Interviewer: The target is a YbhB/YbcL family Raf kinase inhibitor-like protein from Ramlibacter: MELTSSSIVNGQIQKPHACRGKGGSDQAPQLTVRGLPPEAKFISIVSDDPDAMKPAGRVWVHWNVFDVPAQGELAVAAGQALAGDVGKTTGGGRGYEGMCPPDGVHTYRFAVFASREKLGVDTQVPWTIGDFEARYGGQVLARAQITGRF

The starting minibinder is: NKYLELLKSGVSVKEVVEKIAKESKSLEEAKKYAQELIKNADQLSEEESVFHAYLDKKKKQLNVFGRVDGEVKMFVLKRDKDGELKATEKDGF

Designer: All structures and binding outcomes here are computational predictions, not measurements.

Interviewer: Is the V72L variant worse at binding than the starting design?

Designer: Yes, it is predicted to be far worse. The binder's Val72 only grazes target Trp60, Gly91 and Glu97, and leucine grazes just the latter two. Meanwhile, binder Phe93 loses its backbone hydrogen bonds to target His62 and Tyr108, so the extra bulk may shift the fit. The starting design remains the parent, the best so far.

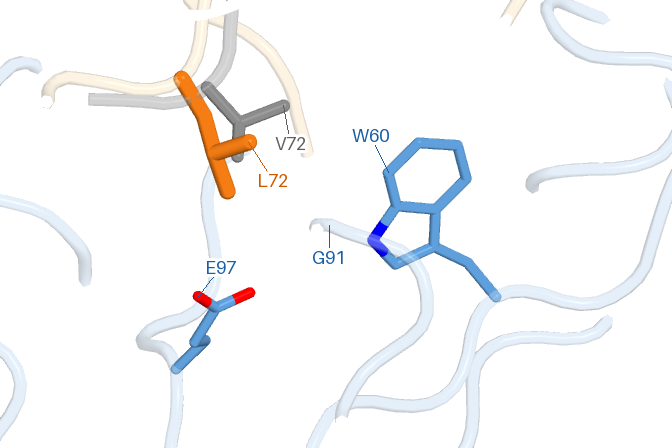
V72L near target Trp60, Gly91 and Glu97, with the old side chain gray, the new one orange and target residues blue. Dashes in these pictures mark polar contacts in a single prediction; the description keeps to bonds found in a majority of the models.

Interviewer: Does Y54F+G92L make the binder stick better?

Designer: No, predicted binding is much worse. Phenylalanine keeps tyrosine's contacts with target Pro55, Ala56 and Gly57. Leucine, however, loses the backbone hydrogen bond from the binder's Gly92 to target Cys100. It leans on target Lys22 instead, and binder Asp91 loses its salt bridge to that lysine. I suspect the loop swap, though the two are not separated.

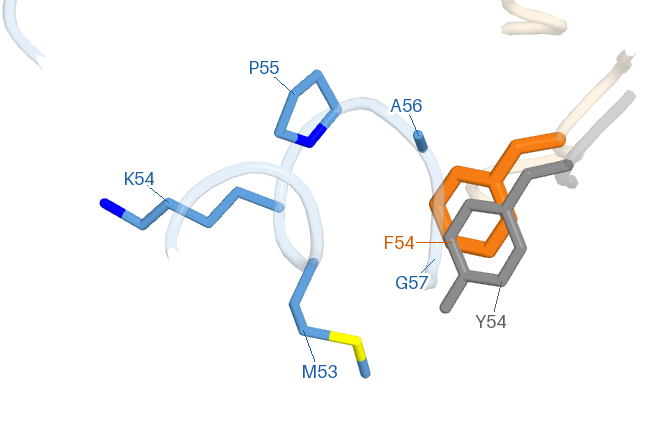
Y54F beside the target stretch from Met53 to Gly57.

Interviewer: Would F65Y+M74F likely compromise the binder's hold?

Designer: Yes, the predicted hold is far weaker. Tyr65 still touches target Ala56 and Trp60 and adds a hydrogen bond to the Pro55 backbone, while Phe74 meets target Pro102 as methionine does. Elsewhere, the binder loses packing against target Lys22 and a hydrogen bond to Tyr108. Either larger side chain might crowd the interface.

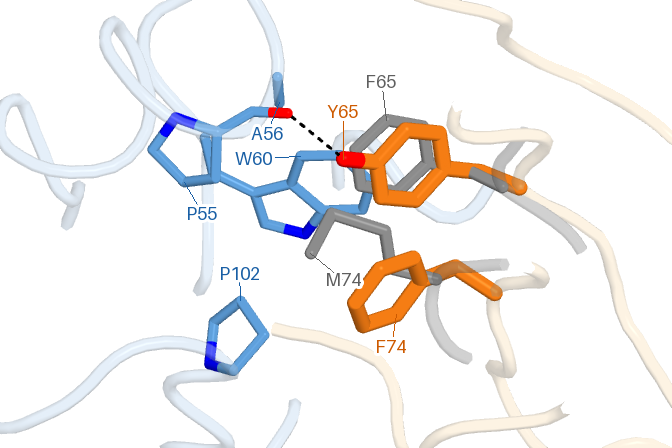
F65Y+M74F with target Pro55, Ala56, Trp60 and Pro102.

Interviewer: Does F93I bind worse than the parent?

Designer: No, it is predicted to bind better, and becomes the parent. At the binder's tip, isoleucine keeps phenylalanine's contacts with target Ala52, Pro55, Trp60 and Pro102, and its backbone bonds to His62 and Cys100. It gives up target Ala56, His106 and the Tyr108 bond, but reaches Asp49. A compact, branched side chain may fit this largely hydrophobic pocket more comfortably.

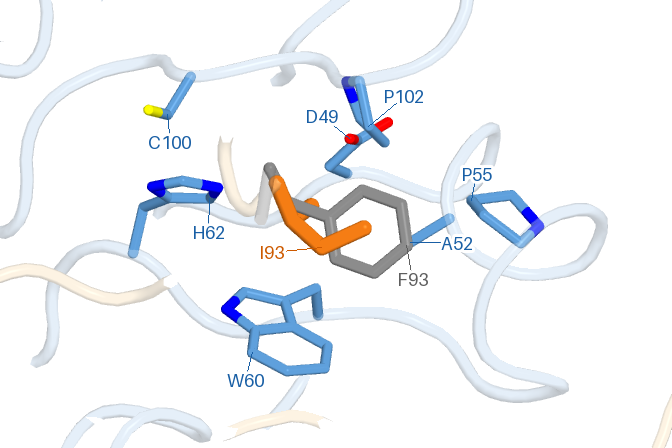
F93I among target Asp49, Ala52, Pro55, Trp60, His62, Cys100 and Pro102.

Interviewer: Does H52F improve binding?

Designer: No, predicted binding stays roughly where it is, so the parent stands. His52, on the binder's first strand, hydrogen-bonds to the target's Ala56 backbone and rests against Arg58. Phenylalanine cannot make that bond but touches both residues, which may compensate.

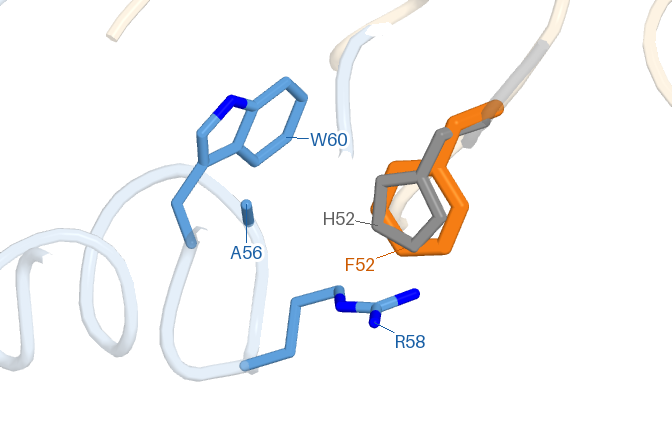
H52F with target Ala56, Arg58 and Trp60.

Interviewer: Would F51E+R67Q loosen the hold?

Designer: Unlikely; the hold is predicted to tighten, and this becomes the parent. Binder position 51 moves from touching target Trp60 and Gly91 to touching target Gly91 and Gly92. Gln67 keeps arginine's hydrogen bond to the target's Gly91 backbone but loses the Glu97 salt bridge. Binder Phe65 now meets target Pro55, and binder Val72 settles against target Gly91 and Glu97. Smaller polar side chains may let the sheet sit closer, but neither swap can be credited alone.

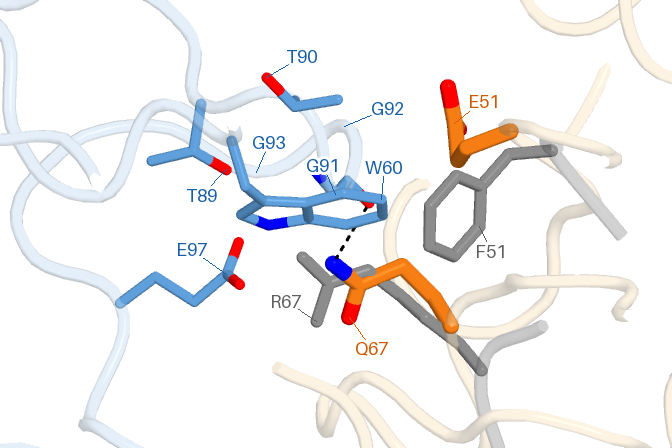
F51E+R67Q near target Trp60, Glu97 and the loop from Thr89 to Gly93.

Interviewer: Is the E51Q variant worse than this parent?

Designer: No, it is predicted to be equivalent, and Glu51 stays. Glutamine lies against target Gly91 and Gly92 just as glutamate does, so the negative charge seems dispensable.

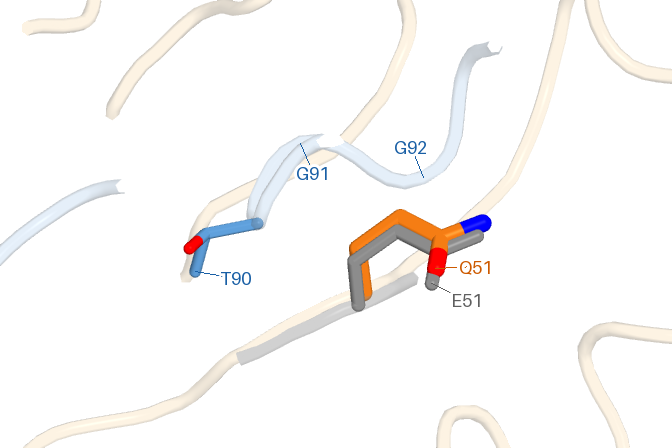
E51Q beside target Thr90, Gly91 and Gly92.

Interviewer: Does E71R+G92T strengthen binding?

Designer: No, it weakens predicted binding. Glu71, on the binder's third strand, makes a salt bridge and a hydrogen bond with target Arg20. Arginine loses both and puts like charges together. Thr92 touches target Cys100 but lacks glycine's backbone bond to it, and binder Asp69 also lets go of target Arg20. Either swap could be responsible.

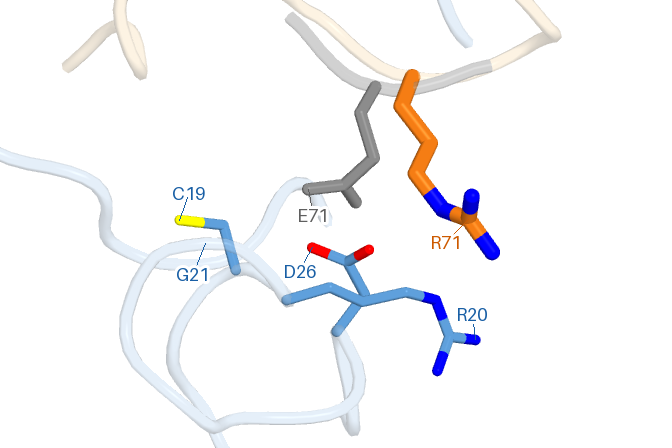
E71R with target Cys19, Arg20, Gly21 and Asp26.

Interviewer: Is D69E likely to compromise the hold?

Designer: Unlikely; the predicted hold is about the same, and the parent stays. This binder loop residue hydrogen-bonds to target Arg20 through its own backbone, which glutamate does equally well.

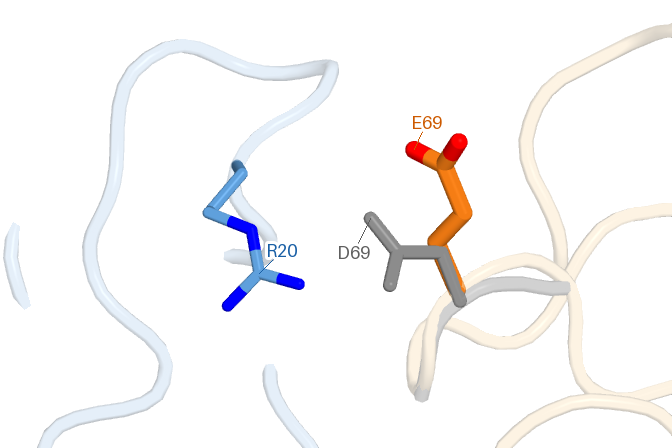
D69E next to target Arg20.

Interviewer: Is D91S a poorer binder than the parent?

Designer: Yes, far poorer in the prediction. The binder's Asp91 rests against target Lys22 and Cys100 and forms a salt bridge with the lysine. With serine, the binder cannot be placed reliably, so there are no new contacts to interpret. A small, neutral side chain may offer too little here.

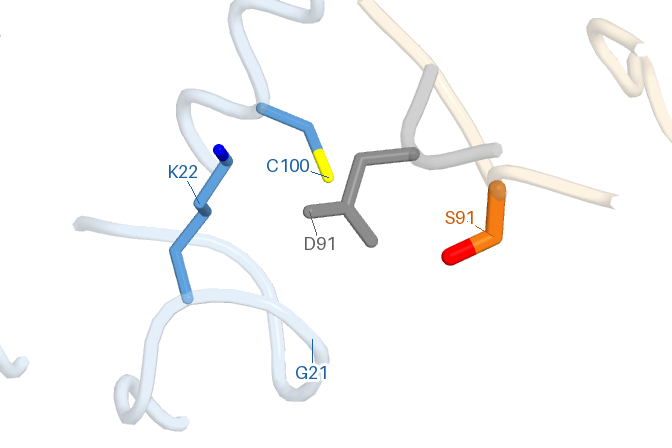
D91S with target Gly21, Lys22 and Cys100.

Interviewer: Does G92V make the binder stick better?

Designer: No, predicted binding is much worse. Valine only brushes target Cys100, Pro101 and Pro102, and the backbone bond to Cys100 disappears. Binder Asp69 and Glu71 lose their hydrogen bonds to target Arg20 too, although binder Ile93 gains one to target Tyr108. Leucine, threonine and valine all lose the Cys100 bond, suggesting that the loop needs glycine's small size or flexibility.

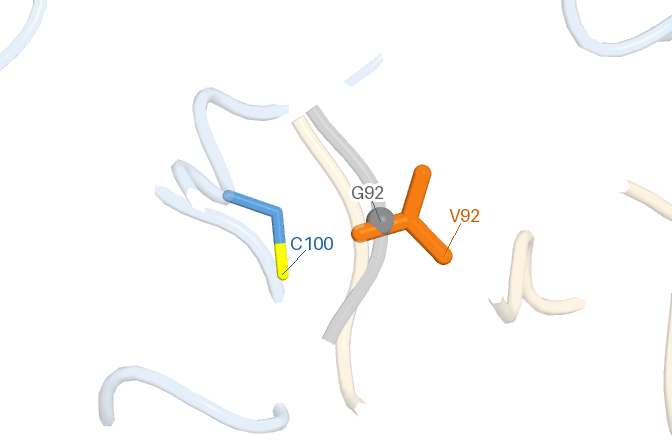
G92V beside target Cys100.

Interviewer: Would E51L+Y54V compromise the hold?

Designer: Yes, it is expected to weaken. Leu51 keeps target Gly91 but loses target Gly92. Val54 touches only target Ala56, where tyrosine also covers Pro55 and Gly57. Binder His52 leaves target Trp60, and binder Val72 trades target Glu97 for Trp60. Both swapped positions cover less of the target, so either could contribute.

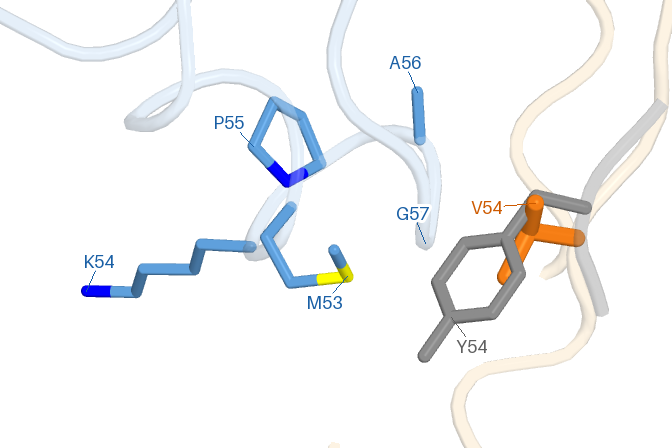
Y54V beside the target stretch from Met53 to Gly57.

Interviewer: Is the E71D+D91Y variant worse than the parent?

Designer: No, it is predicted to be equivalent, and is not carried forward. Asp71 keeps the salt bridge to target Arg20 but loses glutamate's packing and hydrogen bond there. Tyr91 gives up the salt bridge to target Lys22, yet lies along Gly21, Lys22 and Cys100 and hydrogen-bonds to the Gly21 backbone. A gain at one position could be masking a loss at the other.

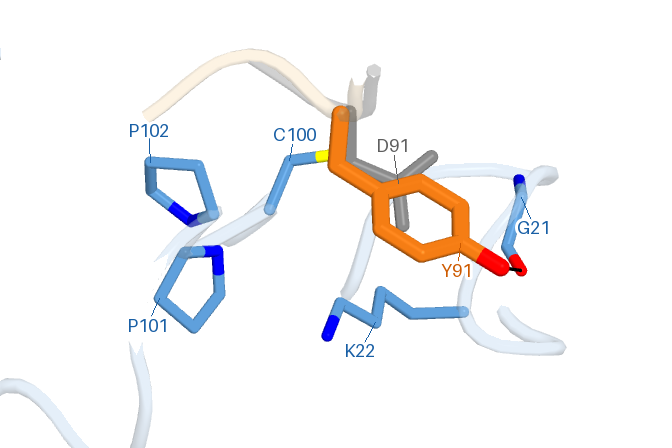
D91Y with target Gly21, Lys22, Cys100, Pro101 and Pro102.

Interviewer: Does D91I improve binding?

Designer: No, predicted binding is far worse, and no trustworthy bound arrangement emerges. Isoleucine can form neither aspartate's salt bridge to target Lys22 nor tyrosine's hydrogen bond to target Gly21. Hydrophobic bulk alone seems insufficient.

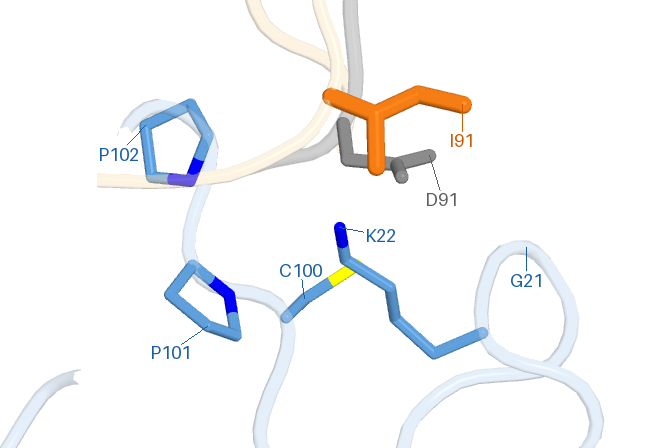
D91I laid onto the parent's pose, with target Gly21, Lys22, Cys100, Pro101 and Pro102.

Interviewer: Would E51L+Y54H weaken the hold?

Designer: Yes, the modelled hold is weaker. Leu51 again loses target Gly92, and His54 keeps target Ala56 and Gly57 but not Pro55. Binder His52 and Val72 change contacts just as in the other Leu51 variant, which casts suspicion on the leucine.

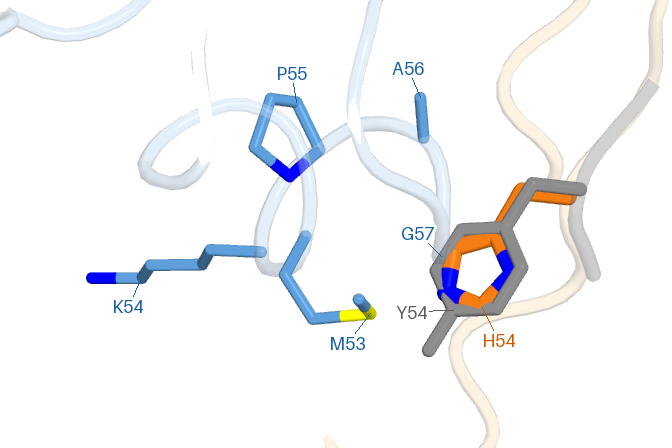
Y54H, from the E51L+Y54H variant, beside target Met53 through Gly57.

Interviewer: Is Y54H alone worse than the parent?

Designer: No, it is predicted to be equivalent, and Tyr54 stays. Histidine again covers target Ala56 and Gly57 without Pro55, at no evident cost. That points to E51L as the trouble in the pair, perhaps because leucine suits the target's glycine loop less well than glutamate or glutamine.

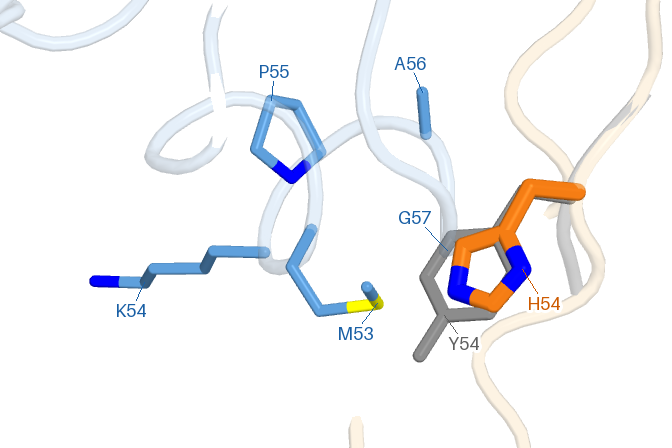
Y54H alone beside target Met53 through Gly57.

Interviewer: Does D91E make the binder stick better?

Designer: No, predicted binding is about level, so Asp91 stays. Glutamate lies against target Gly21, Lys22 and Cys100 without the salt bridge. That bridge therefore seems replaceable, provided the side chain is long enough to cover this patch and has a polar end, as glutamate and tyrosine do.

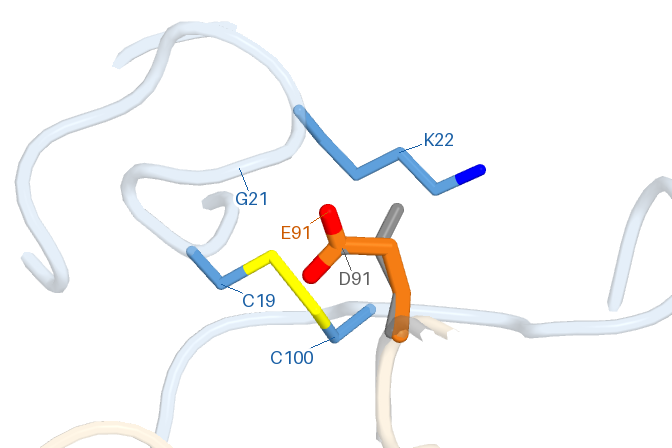
D91E with target Cys19, Gly21, Lys22 and Cys100.

Interviewer: Would N63M likely compromise the hold?

Designer: Yes, it is predicted to weaken. Asn63, on the binder's second strand, hydrogen-bonds to the target's Pro55 backbone, whereas methionine merely skims that residue. Binder Phe65 also loses target Pro55, and binder Asp69 and Glu71 lose their hydrogen bonds to target Arg20. The asparagine may help hold the sheet in position.

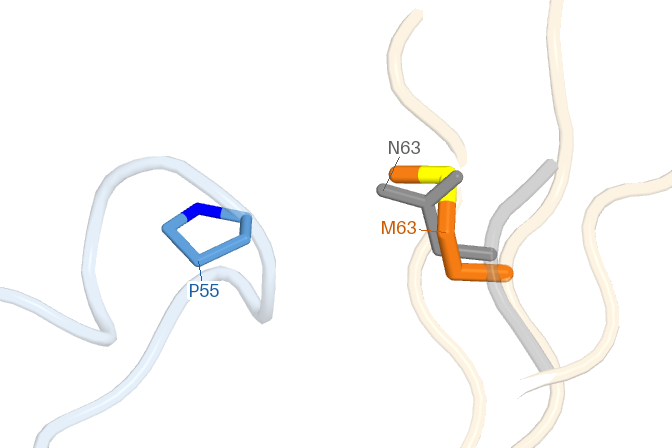
N63M next to target Pro55.

Interviewer: Which design comes out best overall?

Designer: The one carrying F51E+R67Q+F93I, which is predicted to bind far better than the starting design, with a confidently modelled interface: NKYLELLKSGVSVKEVVEKIAKESKSLEEAKKYAQELIKNADQLSEEESVEHAYLDKKKKQLNVFGQVDGEVKMFVLKRDKDGELKATEKDGI

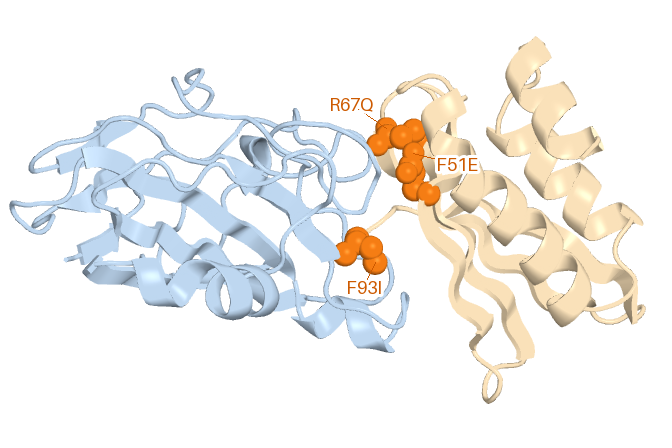
The whole final complex, with the target pale blue, the binder pale orange and the side chains that differ from the start as orange spheres.

Interviewer: What does this target want from a binder?

Designer: The predictions favor a tail that fits closely around target Cys100. That means isoleucine over phenylalanine at binder position 93, in the pocket by target Trp60 and Pro102, and glycine at binder position 92 to preserve the backbone bond. Binder position 91 does well with aspartate or glutamate beside target Lys22, and possibly tyrosine, but poorly with serine or isoleucine.

On the binder's sheet, they favor glutamate or glutamine at 51, together with glutamine at 67, against the target's glycine loop. They also favor Asn63 bonding to target Pro55 and, less certainly, an acid at 71 facing target Arg20. Binder positions 52, 54 and 69 tolerate similar side chains. The swaps to avoid are leucine at 51 or 72, methionine at 63, and enlarging Phe65 and Met74 together.